User: The target is a bacterial response regulatory domain-containing protein.

Target sequence: METSPKSILIIDDEEAIVLLLTTIFGLYGYTSHSCTQPLHAFRMAEELKPDLIILDIAMPEKDGYEICVELKASPSTRNIPIIMLTALALNQDRRKGLEAGADGFVFKPFDPQVVMAEIGRLLS

Starting minibinder: SNNASERLSFQIVRVKAKAKKETKEEVKERRKEIIKITRRVLRGKVSDDKEIAIPPRIGGYYYIYIIVPKEVDITDADLLKVKKAVESS

The two are predicted to dock like this:
């Protein structure tokens, strides 16, 4: 019996990034879902129960650190690996992301191979 | 393996933005213009808008992602032509 493909939830308010990542993930055999409205991110993760989350940090209304804290605080979502995707300055963003419970980081502009390697590490 | 990822390649071109600051509308219009230029320069190799993605600019640069079948030969010369055409527009 074949297993279902792994699913990835992309939380990023930029539609061009969502399209790029959806295309890449589909090519690697993943199912992807997207959330472009950060205020809906926690509920979507809870309903979908994805195998991994890609989370942009710099979003309007609610940043990725706040979402990461919420996801890691809830029993229903705390075990989902989170990769933060960011263009922001390394030292402060990395420290804050680790404090929020992030499992990995990838910086924009990202290399698709680097993103996929990080996903593979966390889903192995 | 029939993994689709084995049939595609990803190419990235970094191009300078024309201004230090651009409004959201100016960025939106510039991204559309860059797509148009990129398709024109790569005529015969890129046929679908889905093959070109341009995320929001980072610092003083736009990054053009070109996603094509591996059998489509996008050369370094092609990428340089895209860069020159965009930066001169």
């Amino acid at each position: 019996m074949e297993t279902s493909p792994k699913s990835i939830l992309i939380i990023d308010d930029e539609e061009a990034i969502v399209l790029l990542l959806t295309t890449i993930f589909g090519l690697y055999g993943y199912t992807s879902h997207s959330c472009t409205q950060p205020l809906h991110a926690f509920r979507m993760a809870e309903e979908l129960k994805p195998d991994l989350i890609i989370l942009d940090i710099a979003m309007p209304e609610k940043d990725g650190y706040e979402i990461c804290v919420e996801l890691k605080a809830s029993p229903s979502t705390r075990n989902i690996p989170i990769i933060m995707l960011t263009a922001l300055a390394l030292n402060q963003d990395r420290r804050k992301g680790l404090e929020a419970g992030a499992d990995g980081f990838v910086f924009k502009p990202f290399d698709p191979q680097v993103v996929m390697a990080e996903i593979g590490r966390l889903l192995s | 393996s029939n993994n689709a990822s084995e049939r595609l390649s990803f190419q990235i071109v970094r191009v300078k933005a024309k201004a230090k600051k651009e409004t959201k509308e100016e960025v939106k219009e510039r991204r559309k213009e860059i797509i148009k230029i990129t398709r024109r320069v790569l005529r015969g190799k890129v046929s679908d808008d889905k093959e070109i993605a341009i995320p929001p600019r980072i610092g003083g640069y736009y990054y053009i992602y070109i996603i094509v079948p591996k059998e489509v030969d996008i050369t370094d010369a092609d990428l340089l032509k895209v860069k020159k055409a965009v930066e001169s527009s």

Expert: All structures and outcomes here are computed, not measured.

User: What does S5Y/Y65I do to the binder?

Expert: Ser5 lies in a loop and Tyr65 in the third strand. Their contacts are unknown, since the starting design has no reliable placement on the target. The pair is predicted to be harmful. Docking stays uncertain, and neither mutation can be singled out.

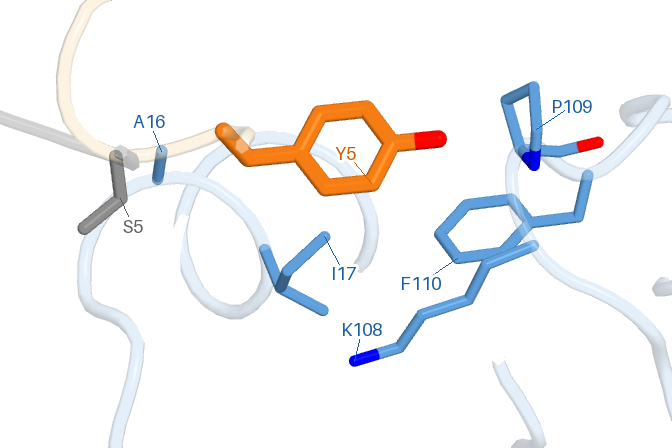
S5Y near target Ala16, Ile17 and Lys108 to Phe110, with the old side chain overlaid in gray, the new one orange and target residues blue. Only one of the repeated predictions is pictured each time, with dashes for its possible hydrogen bonds; the description keeps to bonds found in a majority of the models.

User: What about R31W, in the first helix?

Expert: Arg31 has no established partner yet. Trading its charge for a large aromatic ring is predicted to be harmless, but the binder remains unplaced and the mutation is dropped.

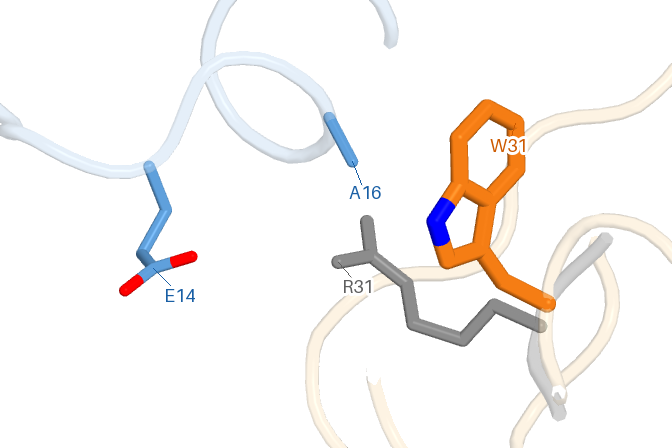
R31W beside target Glu14 and Ala16.

User: And P56R/Y63N?

Expert: Pro56 and Tyr63 sit in the second and third strands, with no known contacts. This step is predicted to be harmful. Both replacements are more polar, but no dependable interface emerges to explain the result.

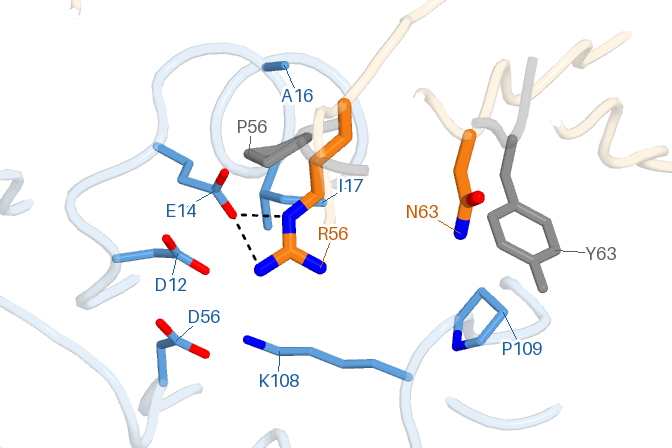
P56R/Y63N near target residues including Glu14, Ala16, Ile17 and Pro109.

User: Suppose both third-strand tyrosines change, with Y63H/Y65F?

Expert: Neither has a defined partner so far. Although both positions keep a ring, the combination is predicted to be harmful, and the binder's placement is still unresolved.

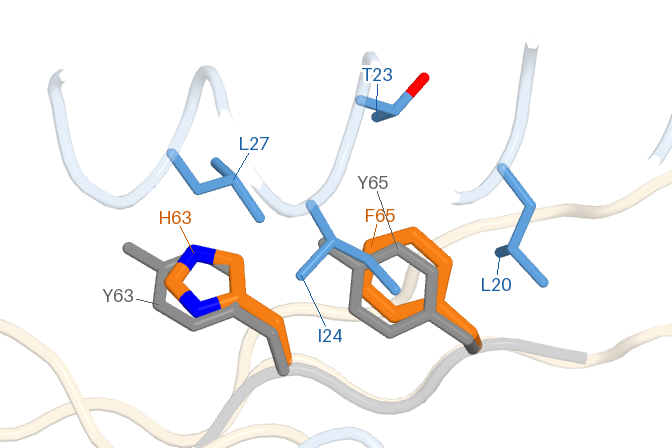
Y63H/Y65F near target Leu20, Thr23, Ile24 and Leu27.

User: How does Y65M fare alone?

Expert: Replacing the still unplaced Tyr65 with flexible methionine is predicted to be harmful. There are no trustworthy contacts to say why, but this single mutation suggests the tyrosine matters.

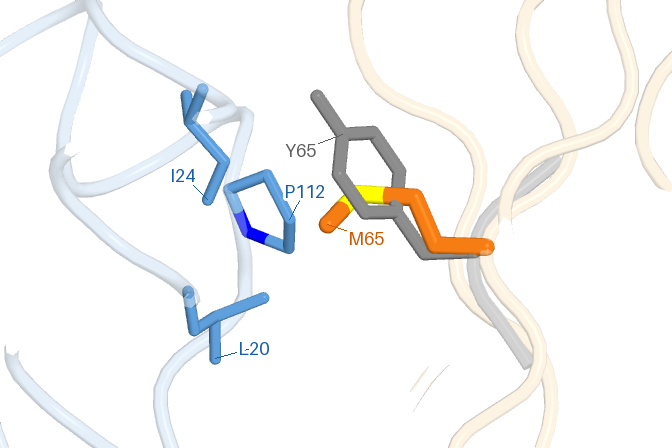
Y65M near target Leu20, Ile24 and Pro112.

User: What happens with I58L/I67L?

Expert: These isoleucines, in the second and third strands, have no assigned contacts. The swaps are predicted to be harmless. A placement does appear, with Leu58 against target Lys108 and Leu67 grazing target Leu20 and Thr23, but it brings no clear gain. The starting design remains the current lead.

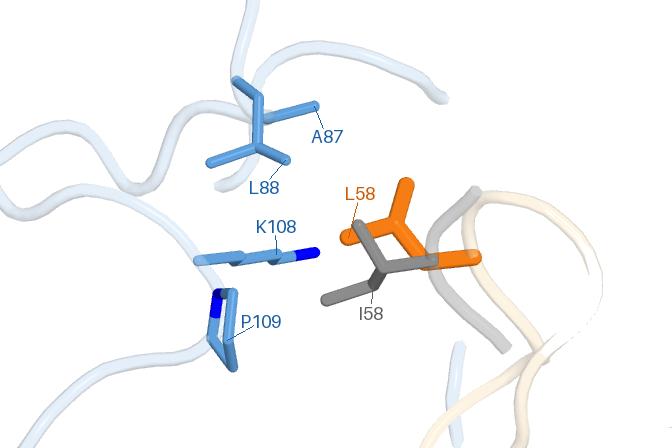
I58L beside target Ala87, Leu88, Lys108 and Pro109.

User: And if I67L is paired with P56R?

Expert: Pro56 and Ile67 lack known partners in the current lead. This pairing is predicted to be harmful, and docking is unreliable. Both steps containing Arg56 fare poorly, which casts suspicion on it, though neither isolates it.

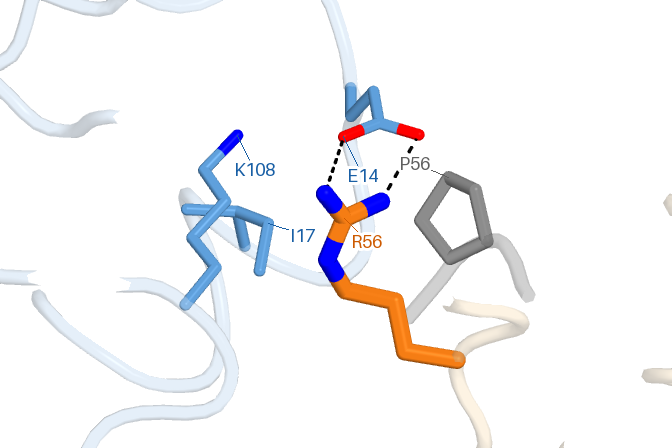
P56R near target Glu14, Ile17 and Lys108.

User: What does P56V do?

Expert: It replaces that same unplaced proline, and is predicted to be very helpful. The binder now docks convincingly, with Val56 packed against Ala16, Ile17 and Leu20 on a target helix. Valine probably suits this nonpolar patch, and it also favors strands and restores the backbone NH that proline lacks. This design becomes the current lead.

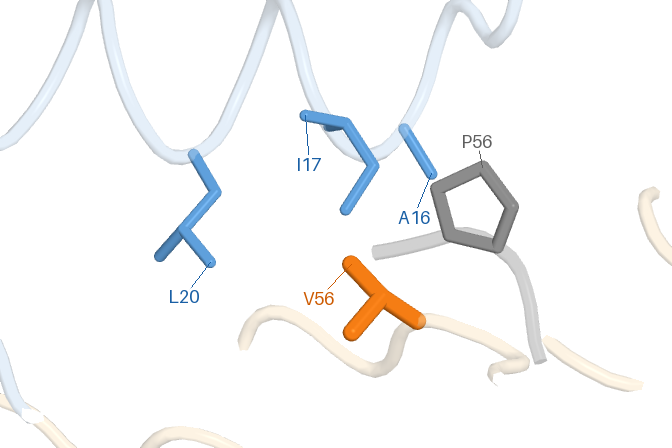
P56V against target Ala16, Ile17 and Leu20.

User: With that in place, what about Y65K?

Expert: Tyr65 now rests on target Leu20 and Pro112 and hydrogen bonds to the backbone of target Phe110. Lysine is predicted to be very harmful. The defined placement disappears, plausibly because a flexible, charged chain cannot reproduce the ring's packing and the hydroxyl's position.

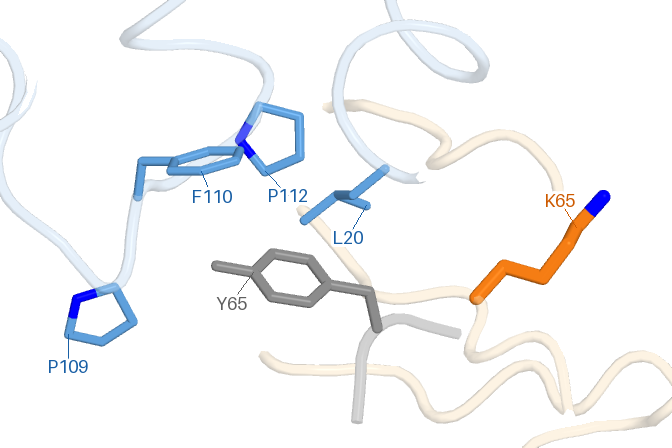
Y65K overlaid on the earlier complex, near target Leu20, Pro109, Phe110 and Pro112.

User: How about I54P, in the second strand?

Expert: Ile54 sits against target Leu20 and Thr23. This mutation is predicted to be strongly harmful. Pro54 meets target Leu19 instead. Binder Ala53 picks up target Leu20, and target Leu27 gains binder Ile67 while losing binder Ala4. Proline likely distorts the strand as well as removing a well-fitted hydrophobic side chain.

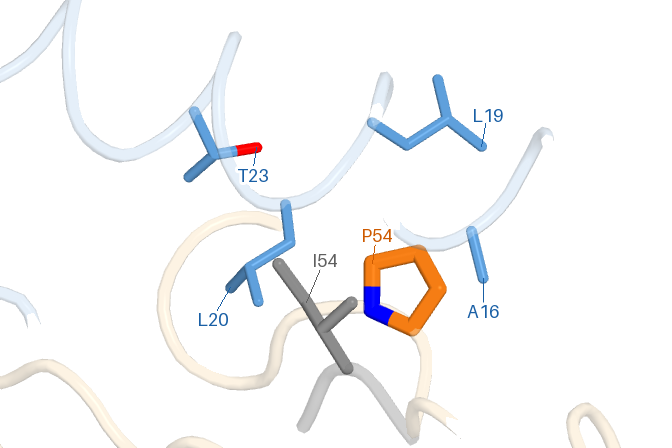
I54P near target Ala16, Leu19, Leu20 and Thr23.

User: What if Val56 shrinks, with V56A?

Expert: Val56 covers target Ala16, Ile17 and Leu20. Trimming it is predicted to be harmful. Ala56 only brushes the first two and loses the leucine, and a new contact between binder Ser5 and target Tyr28 does not compensate. Valine's benefit therefore seems to involve its branched bulk, beyond simply removing proline.

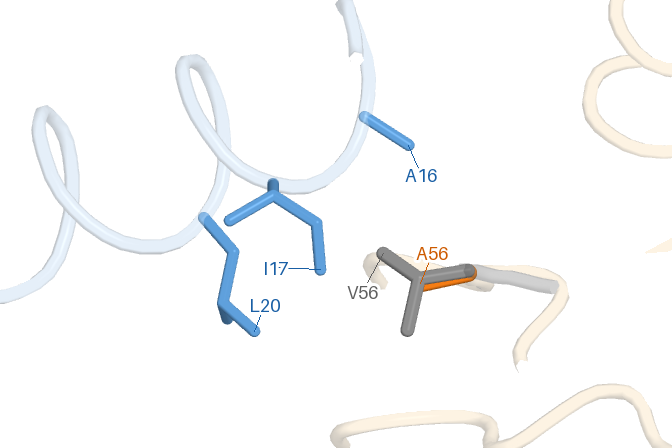
V56A facing target Ala16, Ile17 and Leu20.

User: What about its neighbors, with P55E/R57I?

Expert: Pro55 lightly touches target Ala16, and Arg57 grazes target Glu14. Changing both is predicted to be harmful. Neither new residue holds a contact. Binder Ile12 gains target Ile24 and Pro112, but binder Ala4 loses target Leu27 and Tyr28, and binder Leu8 also leaves that leucine. The binder seems to shift, though either mutation could be responsible.

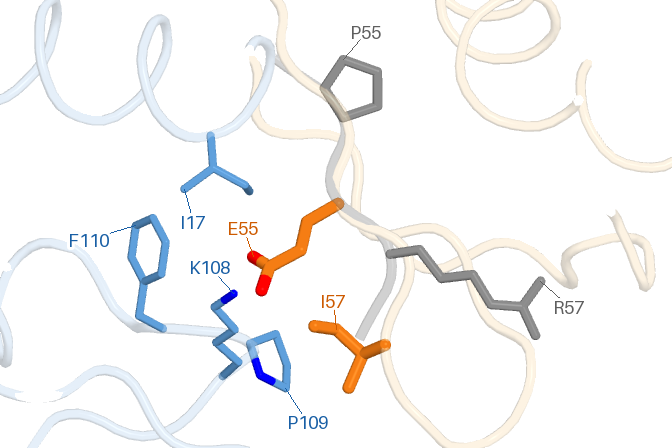
P55E/R57I near target Ile17, Lys108, Pro109 and Phe110.

User: And P55G by itself?

Expert: Pro55 has only that faint contact with target Ala16, yet glycine is predicted to be very harmful, leaving no credible docking. So slight a contact hardly explains this. Proline's rigidity may hold the neighboring Ile54 and Val56 in position.

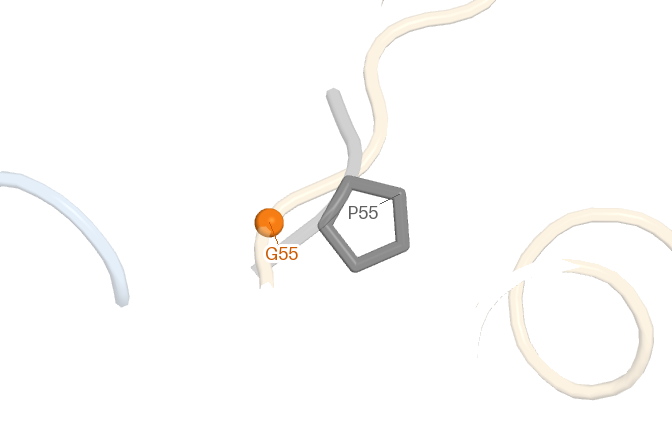
P55G overlaid on the earlier complex, with no target residue close enough to be drawn.

User: What does L8V/K32I do?

Expert: Leu8, in the first strand, packs against target Leu27, while Lys32, in the first helix, has no lasting target contact. The pair is predicted to be helpful and joins P56V in the current lead. Neither new side chain steadily touches the target, but binder Ile52 now meets target Thr23 and binder Ile67 meets target Leu27. The effect may be an indirect reseating of the sheet, and neither mutation can take sole credit.

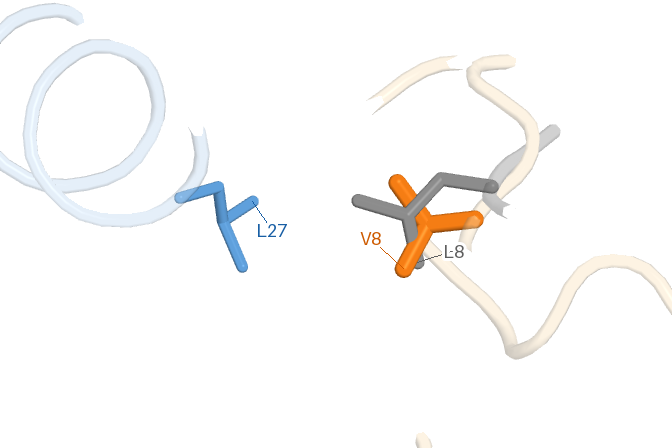
L8V near target Leu27.

User: How does Y65I fare on this background?

Expert: Tyr65 still contacts target Leu20 and Pro112 and bonds to the target's Phe110 backbone. Isoleucine is predicted to be severely harmful, and the placement becomes uncertain again. Taken with methionine and lysine, this suggests that neither a hydrophobic nor a long side chain substitutes for a ring bearing a hydroxyl.

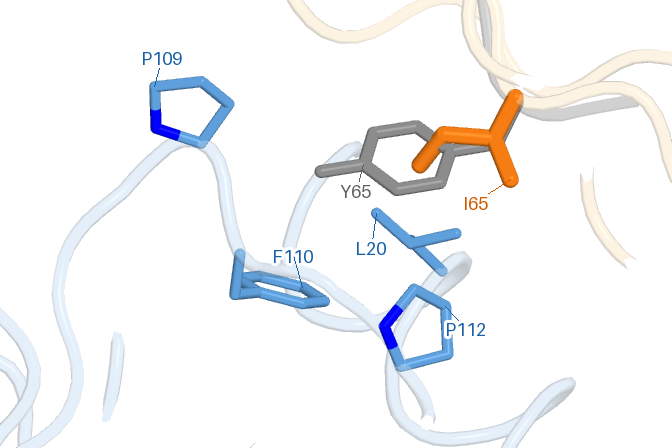
Y65I overlaid on the earlier complex, near target Leu20, Pro109, Phe110 and Pro112.

User: What about S5N, in the loop?

Expert: Ser5 just brushes target Tyr28 and Gln113. Asparagine is predicted to be harmless, with no real gain. It hydrogen bonds to both and packs on the glutamine, and binder Val8 reaches target Leu27. However, binder Ile52 and Ile67 lose their contacts with target Thr23 and Leu27. These changes may cancel out, and the mutation is not kept.

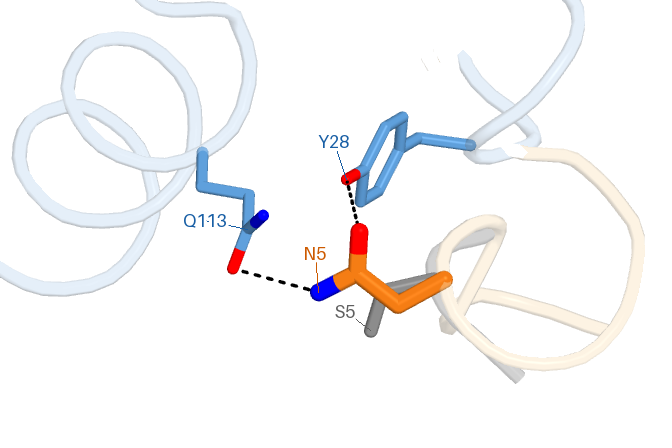
S5N beside target Tyr28 and Gln113.

User: And Y63F?

Expert: Tyr63 lies against target Pro109. Removing its hydroxyl is predicted to be harmless. Phe63 makes the same contact, so the ring appears sufficient here. The current lead stays unchanged.

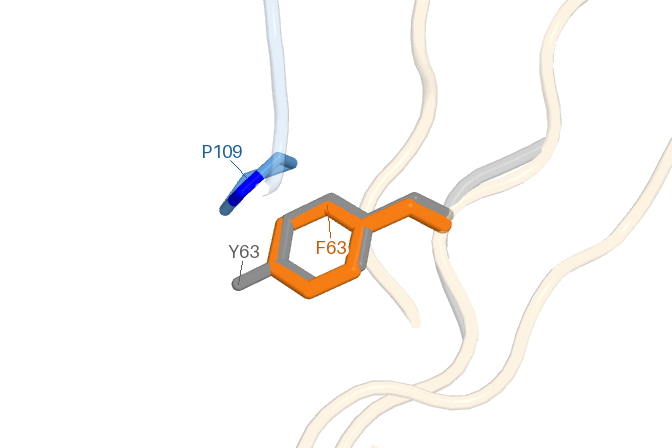
Y63F against target Pro109.

User: Which design comes out best overall?

Expert: The one carrying L8V/K32I/P56V. It is predicted to be a large improvement on the start, with a confidently modelled interface.

Final sequence: SNNASERVSFQIVRVKAKAKKETKEEVKERRIEIIKITRRVLRGKVSDDKEIAIPVRIGGYYYIYIIVPKEVDITDADLLKVKKAVESS

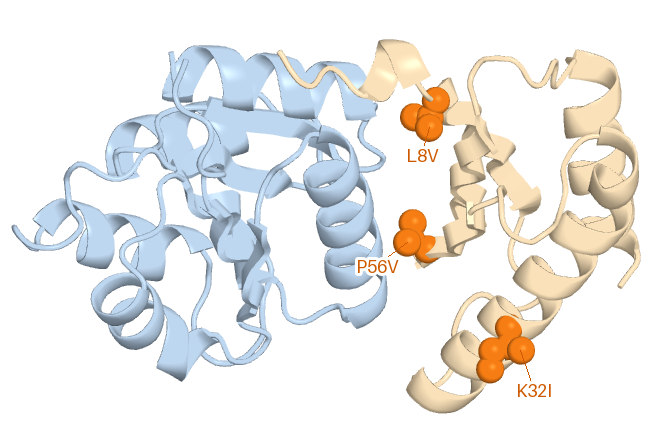
The whole final complex, with the target pale blue, the binder pale orange and side chains that differ from the start as orange spheres.

User: What does this target want from a binder?

Expert: The predictions favor a largely hydrophobic sheet laid against the target helix spanning Ala16 to Tyr28 and the nearby stretch from Lys108 to Pro112.

The clearest preferences are at three binder positions. Position 56 favors a branched nonpolar side chain, valine, over target Ala16, Ile17 and Leu20. Position 54 favors isoleucine over proline against target Leu20 and Thr23. Position 65 favors tyrosine, which combines packing on target Leu20 and Pro112 with a hydrogen bond to the target's Phe110 backbone.

Around them, binder position 63 accepts tyrosine or phenylalanine against target Pro109, and binder Ile58 meets target Lys108 and Pro109. Binder Ile52 covers target Thr23, while binder Ala4, Phe10 and Ile67 gather around target Leu27, with Phe10 also reaching target Tyr28 and Pro112. Binder Arg7 bonds to the target's Leu27 backbone, and binder Arg31 packs on target Ala16. These supporting contacts are less thoroughly tested.

In the binder, the predictions argue against replacing Tyr65, putting proline at 54 or 56, shrinking Val56, or exchanging the rigid Pro55 for glycine. Arginine at 56 is also suspect, and extra hydrogen bonds from the loop bring no predicted gain when packing is lost elsewhere.